A helical minibinder against a Streptomyces cellulose-binding protein

The target is a cellulose-binding domain-containing protein from Streptomyces, and the sequence used here may be just one domain of it. The site spans strands and loops, where tryptophans lie among charged and polar side chains, and takes in a proline-rich tail. The binder is a helical miniprotein of 63 residues. All structures and all changes in binding come from computation, not measurement.

Target sequence: MVGLASPAEAATSATATYAKVSDWGTGFEGKWTVKNTGTTSLASWTVEWDFPSGTSVTSAWDADVTSSGTHWTAKNKSWNGTLAPGASVSFGFNGAGPGAPSGCKLNGGSCDGGSVPGDNPPSAPAVPYTHPPLP

Starting binder: SSLRKQMEAMLKNMQEQFQELLDQIADAEKSGDKGLLDALRARMERLRDQMTDYQEYFRKYLA

Backbone model:
Amino acid sequence: MVGLASPAEAATSATATYAKVSDWGTGFEGKWTVKNTGTTSLASWTVEWDFPSGTSVTSAWDADVTSSGTHWTAKNKSWNGTLAPGASVSFGFNGAGPGAPSGCKLNGGSCDGGSVPGDNPPSAPAVPYTHPPLP
Amino acid sequence: SSLRKQMEAMLKNMQEQFQELLDQIADAEKSGDKGLLDALRARMERLRDQMTDYQEYFRKYLA
Repeated sequence: MVGLASPAEAATSATATYAKVSDWGTGFEGKWTVKNTGTTSLASWTVEWDFPSGTSVTSAWDADVTSSGTHWTAKNKSWNGTLAPGASVSFGFNGAGPGAPSGCKLNGGSCDGGSVPGDNPPSAPAVPYTHPPLP
Repeated sequence: SSLRKQMEAMLKNMQEQFQELLDQIADAEKSGDKGLLDALRARMERLRDQMTDYQEYFRKYLA
């Protein structure tokens, strides 16, 4: 059992970080950034959060965003789900209402660099977000 | 190659987003929501820069 994962040694660890990009009164733009802080590739990502009642995502890009009540879920697209160690990806959305996200989960775990559930095998090569083919 | 196919899918998605943004900007101009219009234009500029970067990378490495 060499490499039996403990939270500190999990080969798969990652963060999800939210920022409000702008707010124009009738709406706002939010951005989530997922970063692979572990030592192995992250095969896919799902970010979950809650908005208070009255706040919603009205459109999104670079993720598939759905909701159930006040609970929101964003899943990677077919072309941006795999993250090499140290790589990041972002998705954005326009929203309406006065709230901010709470209760963040990343792949069912912590958004602050704790362990994430084990990988599903990747089906396709990742588009490199760390720019490995760039000089 | 599968890298080429992934990059083509990414570029196609960026082109589709760009067309969607053009439509959203036209709608925002009609509605008079200046804040939304400014936000959409800023996002379009960011997307255009990303598309330019990826098209140059694509030509250099997959042409």

In the starting model, the binder's first helix rests Met10 and Asn13 against target Trp79, while its Gln17 hydrogen-bonds to target Asp62. The second helix sets Leu36 and Ala39 on target Trp24, Arg43 on target Trp61 and Tyr57 on the tail, and its Arg46 forms a salt bridge with target Glu29. Each new design is made from, and compared with, the best so far, called the working design.

1. With S2V and R43T in place, predicted binding is far weaker than for the starting binder. Binder Ser2 has no steady contact to lose, whereas Arg43 lies against target Trp61, which a short threonine may struggle to reach. The new design cannot be placed on the target with confidence, so this explanation is tentative. Neither replacement is kept.

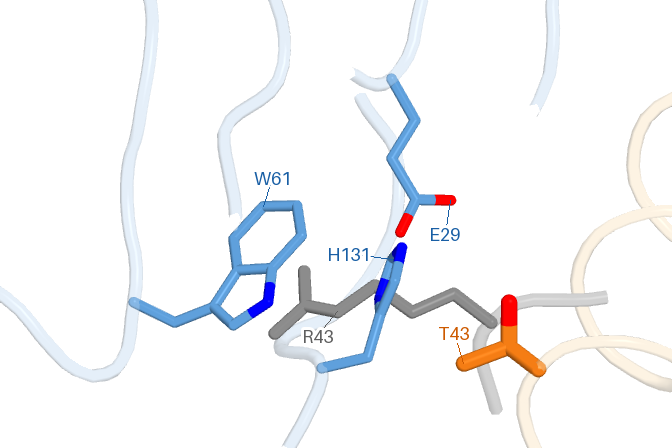
R43T near target Glu29, Trp61 and His131, with the old side chain in gray, the new one in orange and target residues in blue. Throughout, dashed lines are the polar contacts of just the one model drawn; only those that persist from model to model count as bonds in the text.

2. The binder with R46Y is predicted to underperform the working design by a wide margin. The salt bridge to target Glu29 disappears and the pose shifts. The tyrosine instead lies along target His131, Pro132 and Pro133, hydrogen-bonding to the histidine's backbone. These tail contacts appear to be a poor exchange for the charge pair, and Arg46 stays.

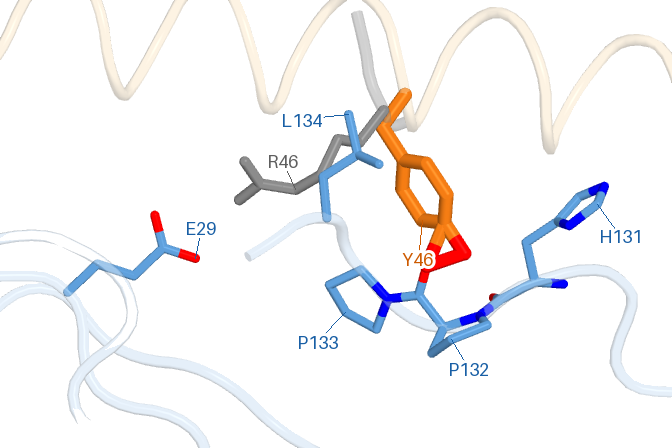
R46Y with target Glu29 and the stretch from His131 to Leu134.

3. The computed effect of D33S and L36F on binding is neutral. In the binder's loop, Ser33 gives up the hydrogen bond from Asp33 to target Thr26. Phe36 covers target Trp24 as leucine does, and binder Tyr57 gains contact with target His131. The changes may offset one another or simply matter little, and neither is retained.

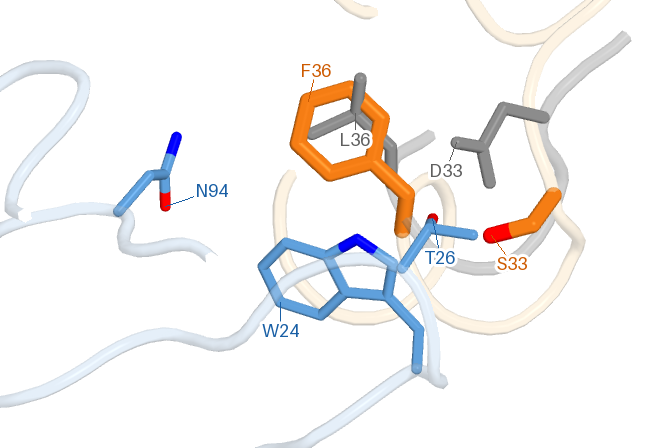
D33S and L36F beside target Trp24, Thr26 and Asn94.

4. With A39M in place, modelled binding is much weaker than for the working design. Methionine, like alanine, touches target Trp24, but the binder moves. The likely reading is that the second helix passes too close to this ring to accommodate a long side chain. Ala39 remains.

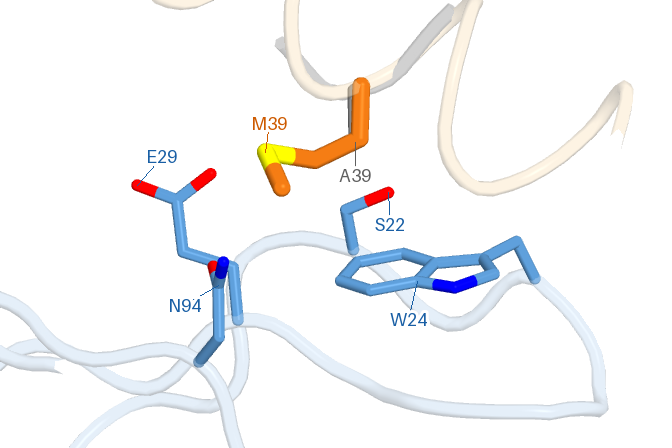
A39M among target Ser22, Trp24, Glu29 and Asn94.

5. The binder with Q17R is predicted to outbind the working design. A hydrogen bond to target Asp62 becomes a salt bridge, and the arginine also lies against target Trp61. Its long chain and flat, charged tip plausibly suit an acid next to an aromatic ring. The pose shifts, bringing binder Met7 onto target Val127, Asn13 into a hydrogen bond with target Asp62, and Arg43 into a salt bridge with target Glu29. Q17R is carried forward.

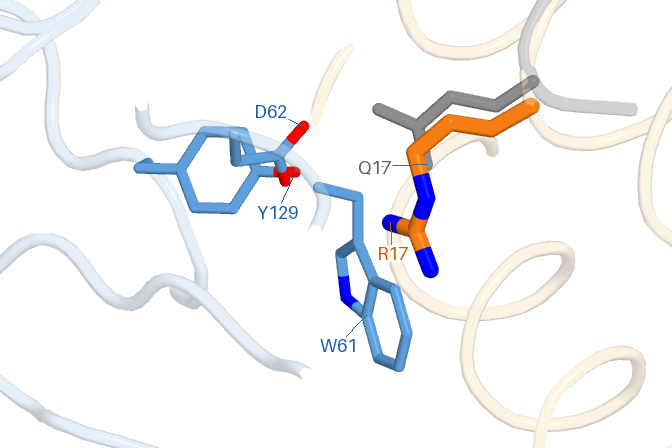
Q17R with target Trp61, Asp62 and Tyr129.

6. The predicted effect of N13Y and R17L is neutral. Binder Tyr13 keeps the contact with target Trp79, spreads onto Asp62 and Lys77, and hydrogen-bonds to the Asp62 backbone. Leu17 still meets target Trp61 but cannot form a salt bridge. As the pose shifts, binder Met7 and Ala9 lose their packing and Arg43 its charge pair, so gains and losses may cancel. The working design is unchanged.

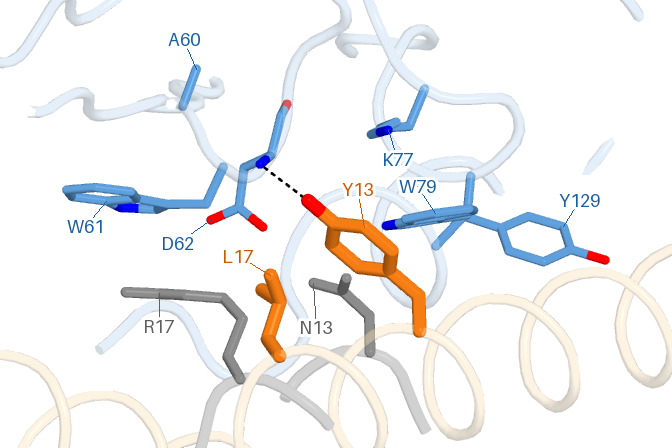
N13Y and R17L facing target Trp61, Asp62, Lys77 and Trp79.

7. With Y61L in place, computed binding is about the same as for the working design. Neither side chain makes a steady target contact from this position near the binder's C-terminus. Binder Met7 and Met10 lose contact with target Val127 and Tyr129, respectively, at no evident cost. The replacement is not kept.

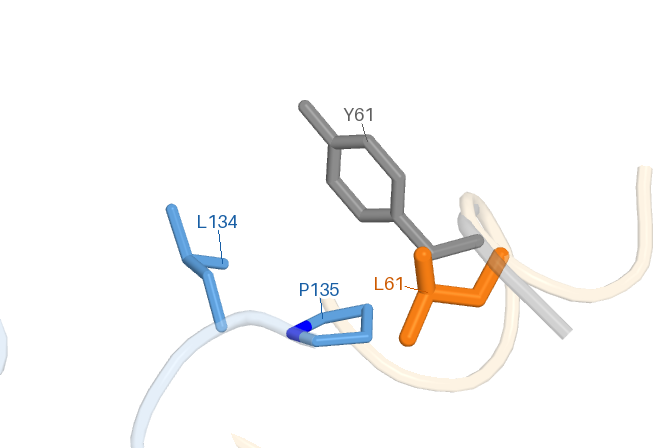
Y61L with target Leu134 and Pro135.

8. The binder with L36R and R43Q is expected to outbind the working design. Arg36 takes over leucine's place on target Trp24. Gln43 trades a salt bridge with target Glu29 for a hydrogen bond, while preserving the bond to target Asn94 and the packing against Glu29 and Trp61. Binder Gln6 reaches target Trp79, although Asn13 and Arg17 lose their polar links to target Asp62. A positive charge at position 43 thus seems dispensable, but the gain cannot be assigned to either replacement alone. Both are carried forward.

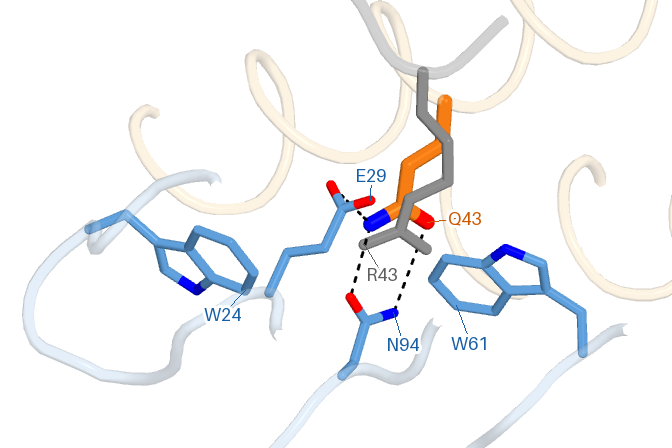
R43Q among target Trp24, Glu29, Trp61 and Asn94.

9. The modelled effect of R36F and Y54K is neutral. Phenylalanine, like arginine, offers target Trp24 a broad surface. Farther along the second helix, Tyr54 only grazes the target's tail, and lysine does no more. Little changes at the interface, and neither replacement is adopted.

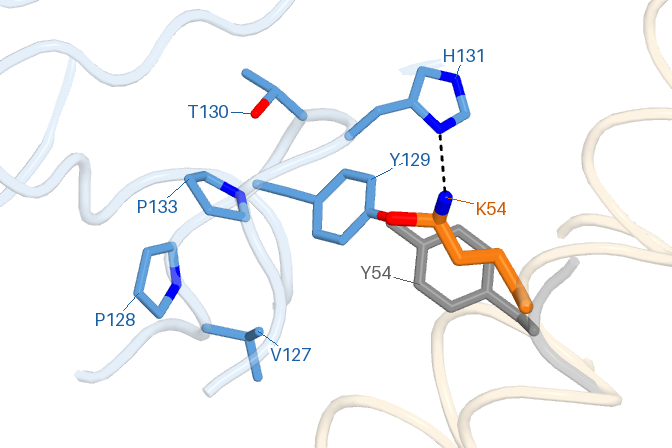
Y54K beside the target's tail, including Pro128, Tyr129, Thr130 and His131.

10. With Q43H and Y57V in place, predicted binding is far weaker than for the working design. His43 stays against target Trp61 but lacks the hydrogen bonds to target Glu29 and Asn94. Val57 merely brushes target Pro133, whereas tyrosine rests on Leu134 and bonds to its backbone. Either loss could be responsible, and a restored bond from binder Asn13 to target Asp62 does not compensate. Both replacements are dropped.

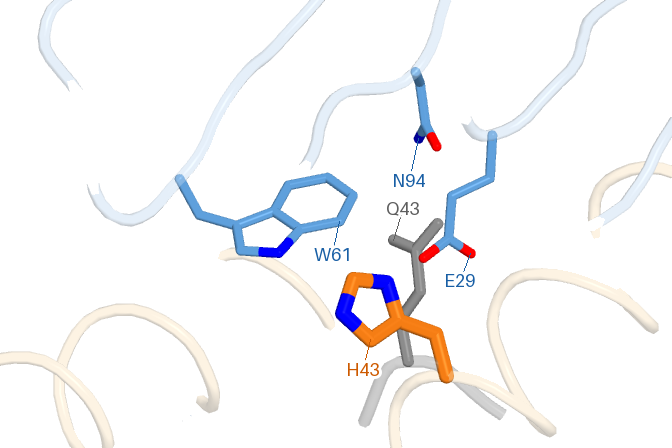
Q43H with target Glu29, Trp61 and Asn94.

11. The binder with Q50R is predicted to match the working design. On the second helix, Gln50 scarcely reaches target Tyr129, while arginine forms a salt bridge with target Asp62. The contacts do not explain why this brings no gain, although exposed charge pairs often barely repay the cost of shedding water. Gln50 stays.

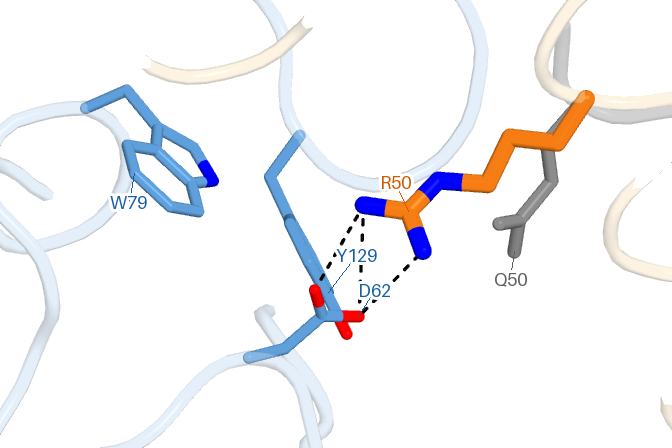
Q50R with target Asp62, Trp79 and Tyr129.

12. The computed effect of R36N and Y57F is detrimental. The short, polar Asn36 hardly meets target Trp24. Phe57, lacking a hydroxyl, loses the hydrogen bond to the backbone of target Leu134 and settles on Pro132. Uncovering the tryptophan is a plausible cost, but the two effects cannot be separated. Neither replacement is kept.

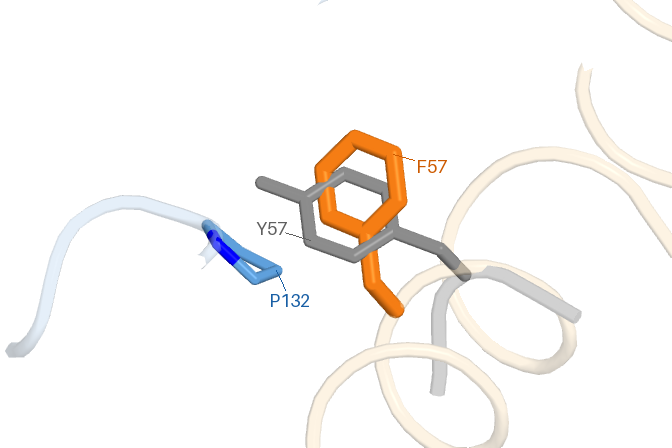
Y57F near target Pro132, with the old binder laid onto the new pose.

13. With L3A and Q43M in place, modelled binding is weaker than for the working design. Shortening binder Leu3 removes its contact with target Val127. Met43 fits against target Trp24, Glu29, Trp61 and Asn94 but makes neither of glutamine's hydrogen bonds. As with histidine, packing alone seems insufficient here, though L3A may share the cost. The working design stands.

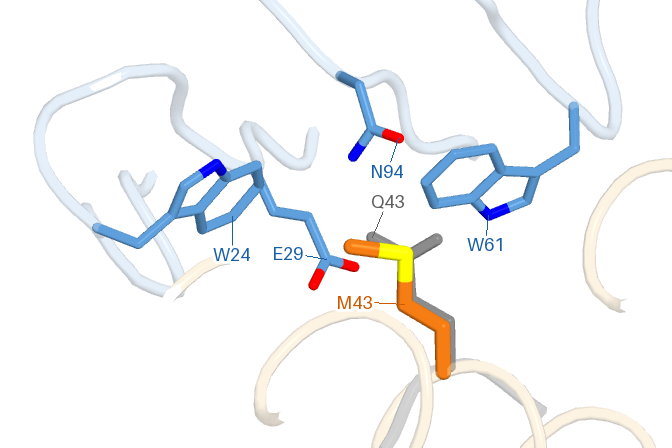
Q43M among target Trp24, Glu29, Trp61 and Asn94.

14. The binder with M7A and N13D is predicted to outbind the working design. Asp13 keeps asparagine's packing on target Trp79 and adds a hydrogen bond to it, along with a salt bridge to target Lys77. Ala7 gives up the contact with target Val127, and binder Tyr57 no longer rests on target Leu134. A complementary charge on a side chain of unchanged size is an attractive explanation, although N13D is not tested alone. Both replacements are carried forward.

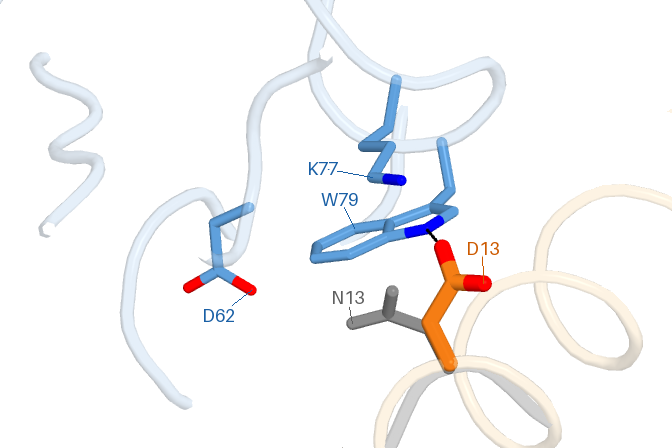
N13D with target Asp62, Lys77 and Trp79.

15. The expected effect of M10R and Y54A is neutral. Arg10 lies on target Trp79 as methionine does, and the pose shifts. Ala54 forfeits the packing that Tyr54 now makes with target His131 and Pro132, which suggests that this contact is minor or is offset by the arginine. Neither replacement is retained.

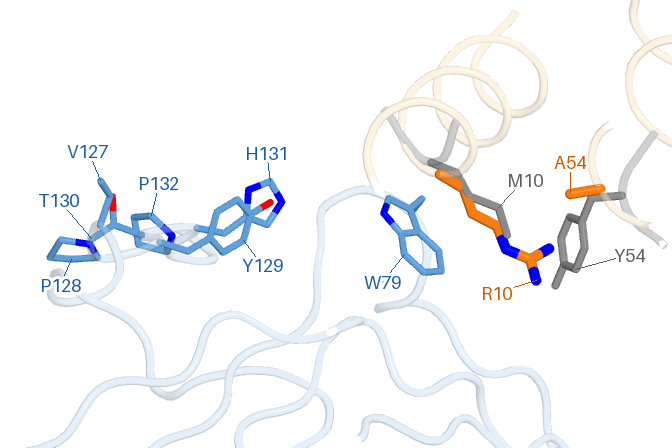
M10R and Y54A with target Trp79 and the stretch from Val127 to Pro132.

16. With R17I in place, predicted binding is weaker than for the working design. Both side chains touch target Trp61, and binder Tyr54 and Tyr57 even gain contacts with the tail, so the contacts do not account for the decline. Arginine may benefit from attraction to the ring or to nearby target Asp62, even without a steady salt bridge. The earlier leucine could have had such a loss masked by N13Y. Arg17 stays.

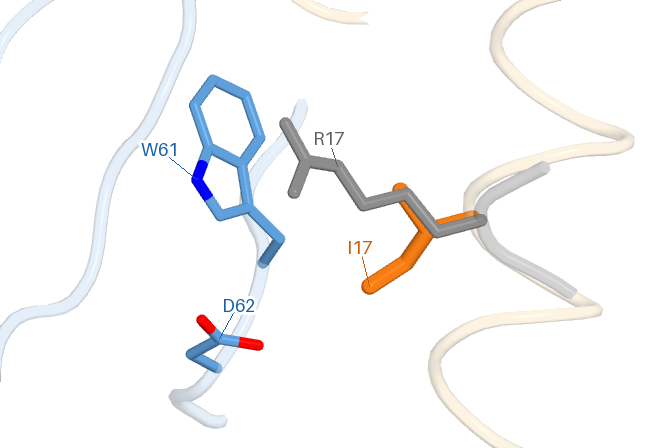
R17I beside target Trp61 and Asp62.

The best binder overall is design 14, which carries M7A, N13D, Q17R, L36R and R43Q. Its predicted binding is far better than that of the starting binder, and its interface is modelled with confidence.

Final binder: SSLRKQAEAMLKDMQERFQELLDQIADAEKSGDKGRLDALRAQMERLRDQMTDYQEYFRKYLA

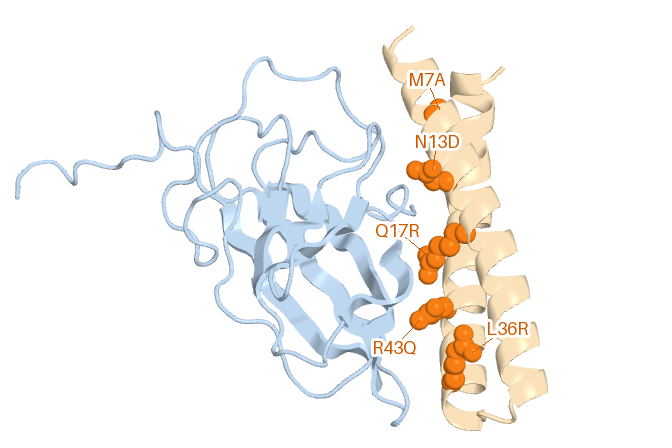
The final complex, with the target in pale blue, the binder in pale orange and the side chains that differ from the start as orange spheres.

The predictions favor a binder that covers target Trp24, Trp61 and Trp79 while satisfying the polar groups beside them. On the first helix, Gln6 and a long side chain at position 10 rest on target Trp79, and aspartate at 13 engages both that ring and target Lys77. At position 17, against target Trp61, arginine is preferred to glutamine or isoleucine.

On the second helix, target Trp24 is best met by a sizeable side chain at 36, such as arginine or phenylalanine, and a small one at 39. Position 43 does best in designs where it touches target Trp61 and hydrogen-bonds to Glu29 and Asn94, as glutamine does, while Arg46 supplies the countercharge to Glu29. The predictions argue against bulk at 39 and against trading the Arg46 salt bridge for tail contacts. Less directly, since the evidence comes from paired replacements, they also disfavor a short polar residue at 36, threonine, histidine or methionine at 43, and the removal of Tyr57.